An isoleucine on a surface loop stood out at this site on the chemotaxis protein CheW from Alteromonadales: a greasy side chain right beside an acidic one, with the helix of a 76-residue minibinder lying against it. Nothing here was measured experimentally; all structures and binding effects are computational predictions.

Target: MSESGALIKEIEDDSVWLQYLTFHLDSDILGVELKEIKEVLEVKELTILPRTPDYMRGVTNLRGQLIPVIDLKSKFGMGLTEFTIDTCVIIVEITVNDEIMSVGALVDSVRGVVEFTQSAIDPAPKMGSSIDVRFILGMGKHDNEFFSILDIPALFTIEELSAGEAMGPVSSQIN

Starting binder: QRSPEERRREIKREVIEFFDNGDRRDFPEVTLEYQAPDGDFRIFRFEYKGFRIILFIDRDDGNDIEFRAVVVPDAQ

That isoleucine was the target's I85. The binder's sheet covered neighbouring strands of CheW, meeting hydrophobic L21, V40 and V113 as well as charged E39 and, on a loop, R63. A script chose the mutations, each time applying them to the best design so far.

## Mutant 1: K12Q, D58T, V70R

With K12Q, D58T and V70R in place, predicted binding rose. On the first helix, K12 had formed a salt bridge with the target's E42, whereas glutamine packed on I85. On strand 3, threonine kept contact with the target's E39 without aspartate's like charge, though it gave up a salt bridge to R63. On strand 4, V70 had only grazed the target's C88, while the longer arginine reached E42, C88 and V110.

Less repulsion and longer reach could both have helped, but no mutation was tested alone. All three were carried forward.

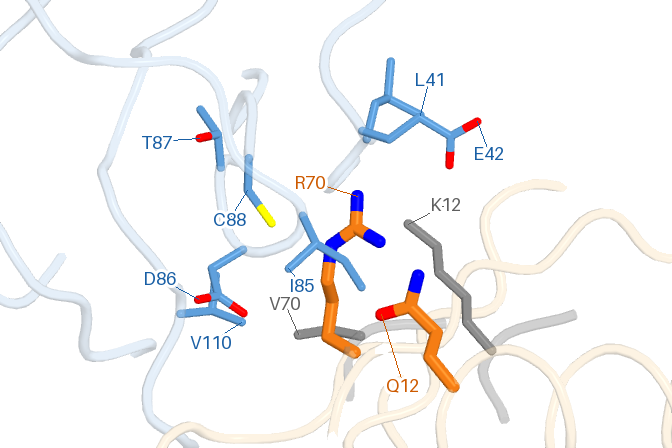
V70R and K12Q near the target's E42, I85, C88 and V110, with old side chains gray, new ones orange and target residues blue. Here and below, any dashes link polar atoms that lie close in one sampled model; the text counts only contacts that most of the models share.

## Mutant 2: R8Y, R68D, V72E

In the R8Y, R68D, V72E mutant, predicted recognition of the target was much poorer. The helix lost R8's salt bridge to the target's D86, with tyrosine resting on I85 instead. On strand 4, R68 had paired with the target's E42, and aspartate put a like charge there. Loop residue V72 had packed on the target's R111, which glutamate hardly reached. Making the binder more negative against an acidic patch was a plausible cause.

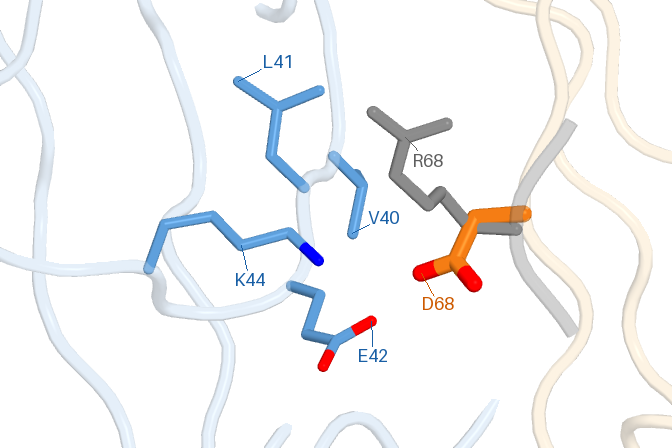
R68D with the target's V40, L41, E42 and K44.

## Mutant 3: V71T

Introduced into this binder, V71T was a predicted setback for binding. Both side chains on strand 4 only brushed the target's D86, so the local contacts explained little. Elsewhere, the binder's F56 left the target's L21, and P73 left S109. The hydroxyl may have subtly altered how the sheet sat. Valine stayed.

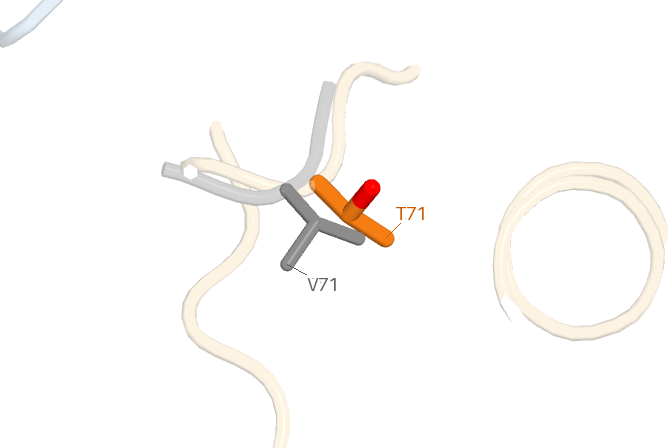
V71T, with no target residue close enough to be drawn.

## Mutant 4: Y34N, R68Y, V71I

Bottom line on Y34N, R68Y and V71I: far poorer predicted binding. Y34, on strand 1, had packed on the target's L34, R68 had paired with E42, and V71 had been peripheral. The mutant could not be placed reliably on CheW, leaving no new contacts to interpret. Losing an aromatic ring or a salt bridge might each have mattered.

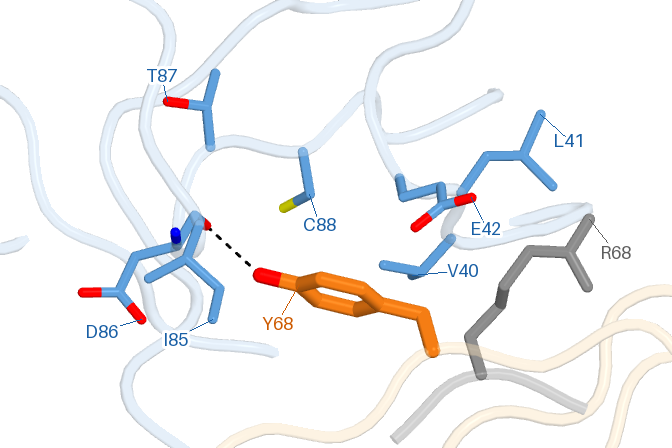
R68Y with target residues including V40, L41, E42 and I85.

## Mutant 5: Q12M

With Q12M in place, modelled binding fell. Glutamine on the helix had packed against the target's I85, but methionine made only glancing contact, and the binder's R59 also came away from R63. A more hydrophobic side chain seemed to offer little unless it actually settled against its neighbour. Glutamine was kept.

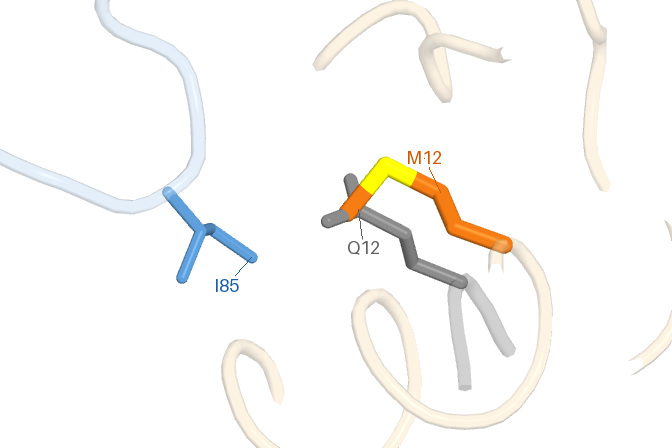
Q12M beside the target's I85.

## Mutant 6: F41A

In the F41A mutant, computed recognition was much poorer. F41, on strand 2, had spread across the target's I37, K38, E39 and V40, and with alanine there was no dependable binding pose. A methyl group cannot cover the same surface as a phenyl ring. Since this was a lone mutation, it was good evidence that the ring served as an anchor.

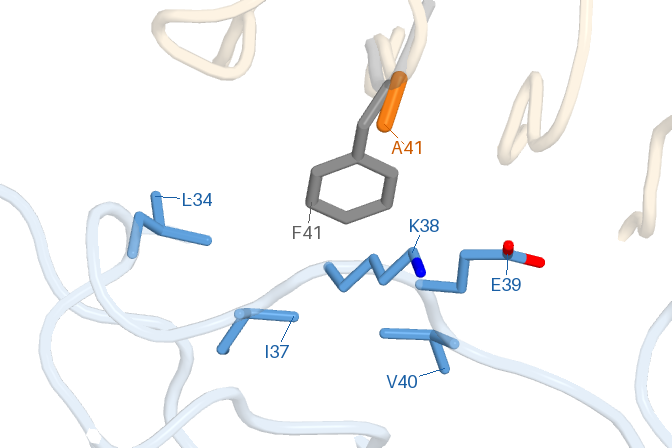
F41A laid onto the earlier design's pose, with the target's L34 and I37 through V40.

## Mutant 7: I54L

I54L was a predicted improvement for binding. Isoleucine on strand 3 had only skimmed the target's V110, R111 and G112, while leucine packed properly on V110 and G112. The two are the same size, but leucine branches farther from the backbone, which probably let it fill the space over the glycine. This became the best design so far.

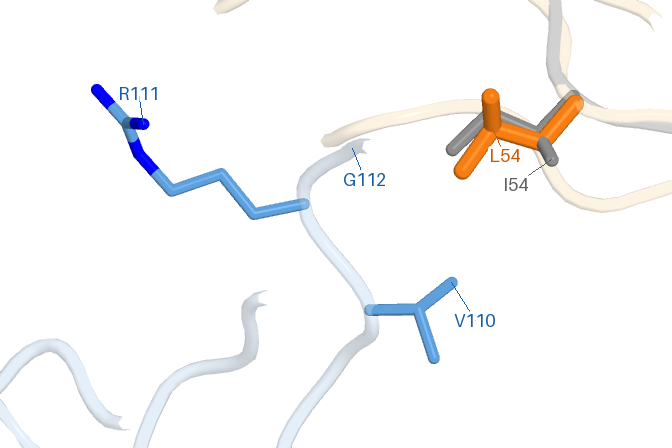
I54L against the target's V110, R111 and G112.

## Mutant 8: R59V, P73W

Bottom line on R59V with P73W: predicted binding essentially unaffected. R59, on strand 3, had touched the target's R63 despite their like charges, and loop residue P73 had rested on D86 and S109. Neither replacement held a lasting contact. The binder's R70 lost hydrogen bonds to the target backbone, while R68 gained a salt bridge to E39. Gains and losses may have cancelled, and neither mutation was kept.

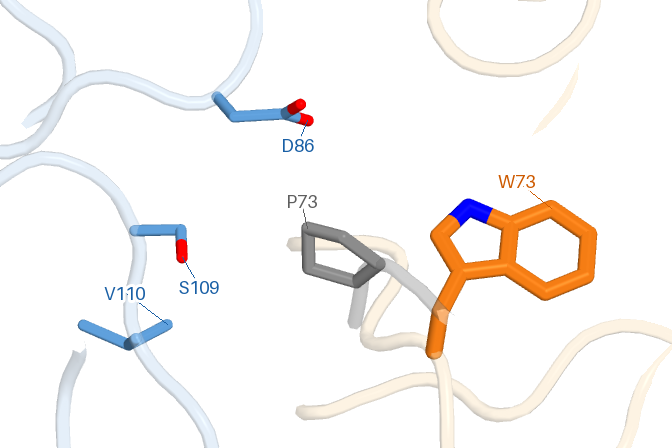
P73W near the target's D86, S109 and V110.

## Mutant 9: Y34R, R59Q

With Y34R and R59Q in place, predicted binding fell sharply. Y34 had packed on the target's Q19 and L34; arginine instead made a backbone hydrogen bond to Q19, and glutamine at 59 let go of R63. The whole binder shifted, losing hydrogen bonds from its E33 and R70. Because R59 had been replaced without a net cost in mutant 8, the missing tyrosine ring was the likelier cause.

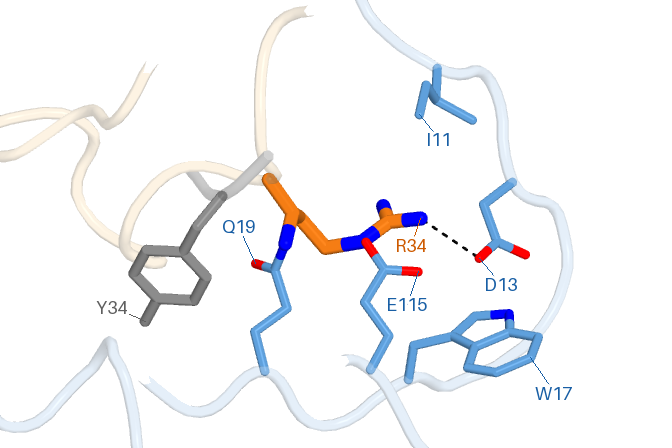
Y34R with the old binder laid onto the new pose, near the target's I11, D13, W17, Q19 and E115.

## Mutant 10: E66H, R68V

In the E66H, R68V mutant, modelled recognition was better. Both positions lay on strand 4. E66 had formed a salt bridge with the target's R63, and histidine packed against that arginine instead. R68 by now only grazed the target's V40 and L41, whereas valine packed on L41. On the helix, R9 traded its contact with I85 for a salt bridge to D86, and R13 reached I85.

A compact hydrophobic group plausibly suited L41, and histidine removed an acid that had sometimes sat near the target's E39. The credit could not be divided, and both were carried forward.

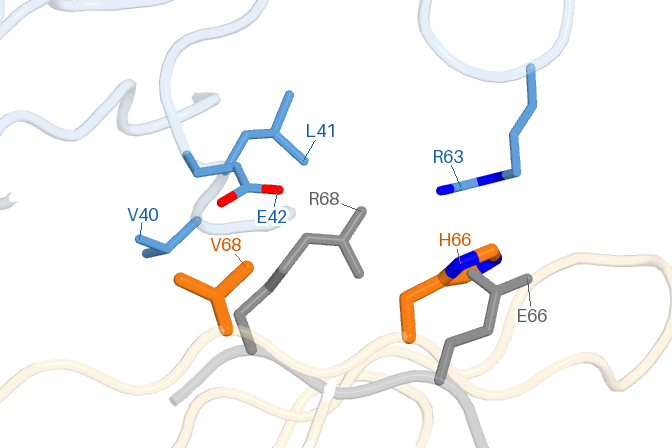
R68V and E66H with the target's V40, L41, E42 and R63.

## Mutant 11: F56R

F56R was a major predicted setback for binding. F56, on strand 3, had sat against the target's L21, V40 and V110, and the arginine mutant found no convincing pose. Burying a charge among those hydrocarbon side chains would be costly, which suggested that this ring was another anchor.

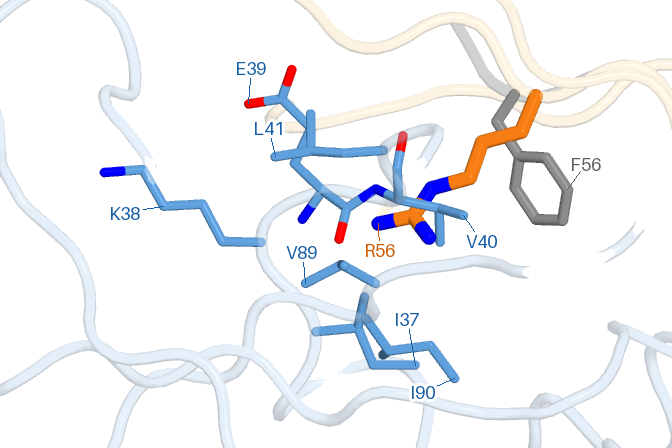
F56R laid onto the earlier design's pose, with the target's I37 through L41, V89 and I90.

## Mutant 12: Y34F, F41Y, V68T

Bottom line on Y34F, F41Y and V68T: much poorer computed binding. Phenylalanine at 34 kept tyrosine's contacts with the target's Q19 and L34. Tyrosine at 41 held I37 through E39 but lost V40. Threonine at 68 still touched L41, adding packing on V40 and a hydrogen bond to its backbone. The helix lost the salt bridge from R9 to the target's D86.

These modest changes did not fully explain so large a drop. The new hydroxyls may have been costly to bury, and the extra hydrogen bond did not rescue the mutant.

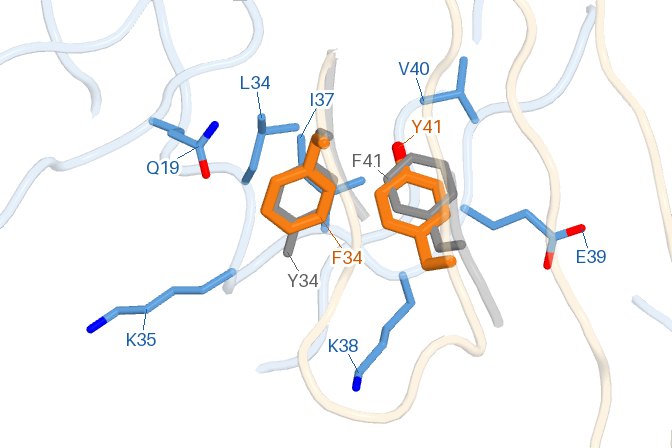
F41Y and Y34F with the target's Q19, L34, K35 and I37 through V40.

## Mutant 13: E33D

With E33D in place, predicted binding stayed about level. Either acid on strand 1 packed on the target's V113, so the extra length of glutamate appeared unimportant. With nothing gained, E33 remained.

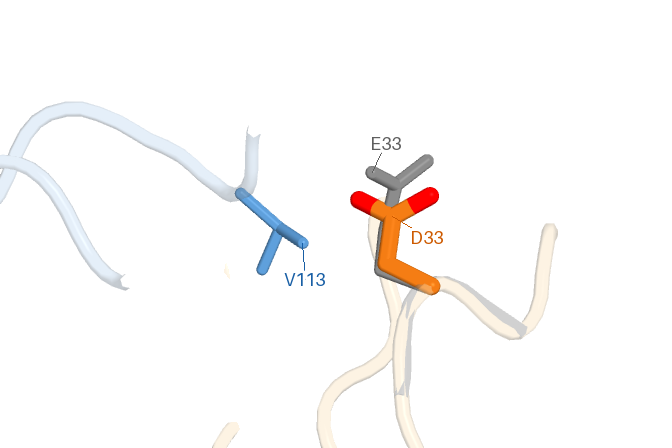
E33D beside the target's V113.

## Mutant 14: Y34W, L54V, V71I

In the Y34W, L54V, V71I mutant, predicted recognition was poorer. Tryptophan kept the target's Q19 and L34 and added V113. Valine at 54 only skimmed V110 through G112, much as isoleucine had, and position 71 stayed marginal, brushing V110 instead of D86. The binder's D60 lost its salt bridge to the target's R63, and H66 its packing there. Giving up leucine's fit was a reasonable suspect, though it was not isolated.

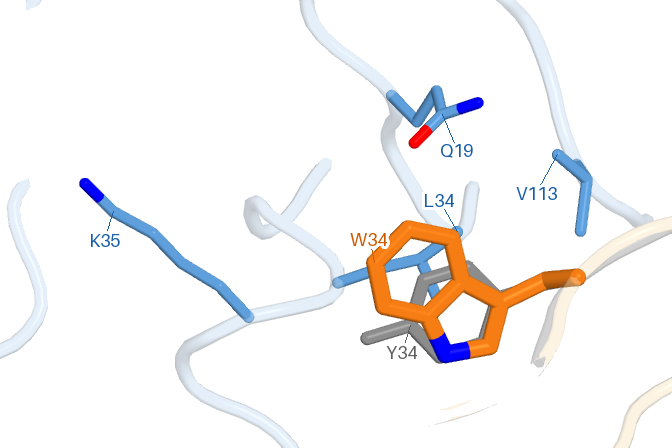
Y34W with the target's Q19, L34, K35 and V113.

## Mutant 15: I43L, L54Q

Together, I43L and L54Q were a large predicted setback for binding. I43, on strand 2, had packed on the target's V113, while leucine there only grazed L21 and V113. Glutamine at 54 swapped packing on V110 and G112 for a hydrogen bond to the backbone of R111. One polar contact apparently could not make up for looser hydrophobic packing at both positions.

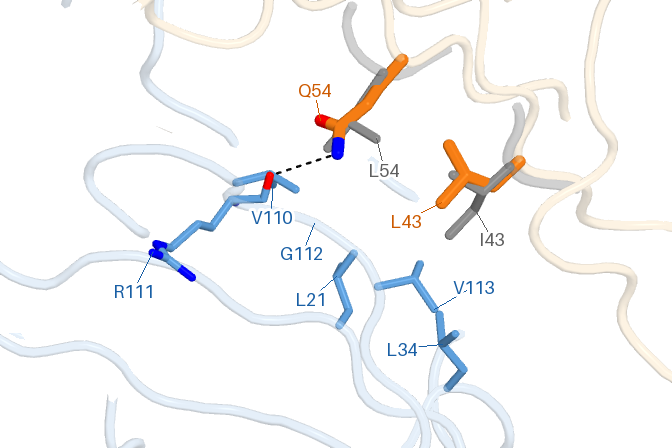
L54Q and I43L with the target's L21, L34 and V110 through V113.

## What the target wants

The best design overall was mutant 10, carrying K12Q, I54L, D58T, E66H, R68V and V70R. It was predicted to bind far better than the start, with a confidently modelled interface.

Final binder: QRSPEERRREIQREVIEFFDNGDRRDFPEVTLEYQAPDGDFRIFRFEYKGFRILLFITRDDGNDIHFVARVVPDAQ

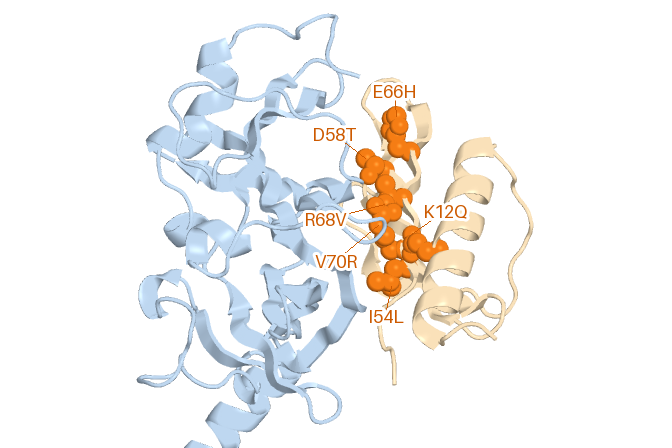
The final complex, with the target pale blue, the binder pale orange and side chains that differ from the start as orange spheres.

The predictions favored a closely fitted hydrophobic centre on the binder's sheet: F41 over the target's I37 through V40, F56 against L21, V40 and V110, and L54 on V110 and G112. Single mutations supported each. Y34 against the target's Q19 and L34, and I43 on V113, also looked worth keeping, though both were changed only in combinations.

Around that centre, the predictions favored Q12 on the target's I85, with R8 and R9 pairing with D86. From combined mutations came uncharged T58 beside the target's E39, H66 on R63, V68 on L41, and R70 reaching the backbone of I85 through T87. Binder positions 33, 59 and 73 seemed more forgiving.

The changes to avoid, by these predictions, were shrinking F41, putting charge at 56, placing acids near the target's E42, and trading snug hydrophobic packing for an isolated hydrogen bond.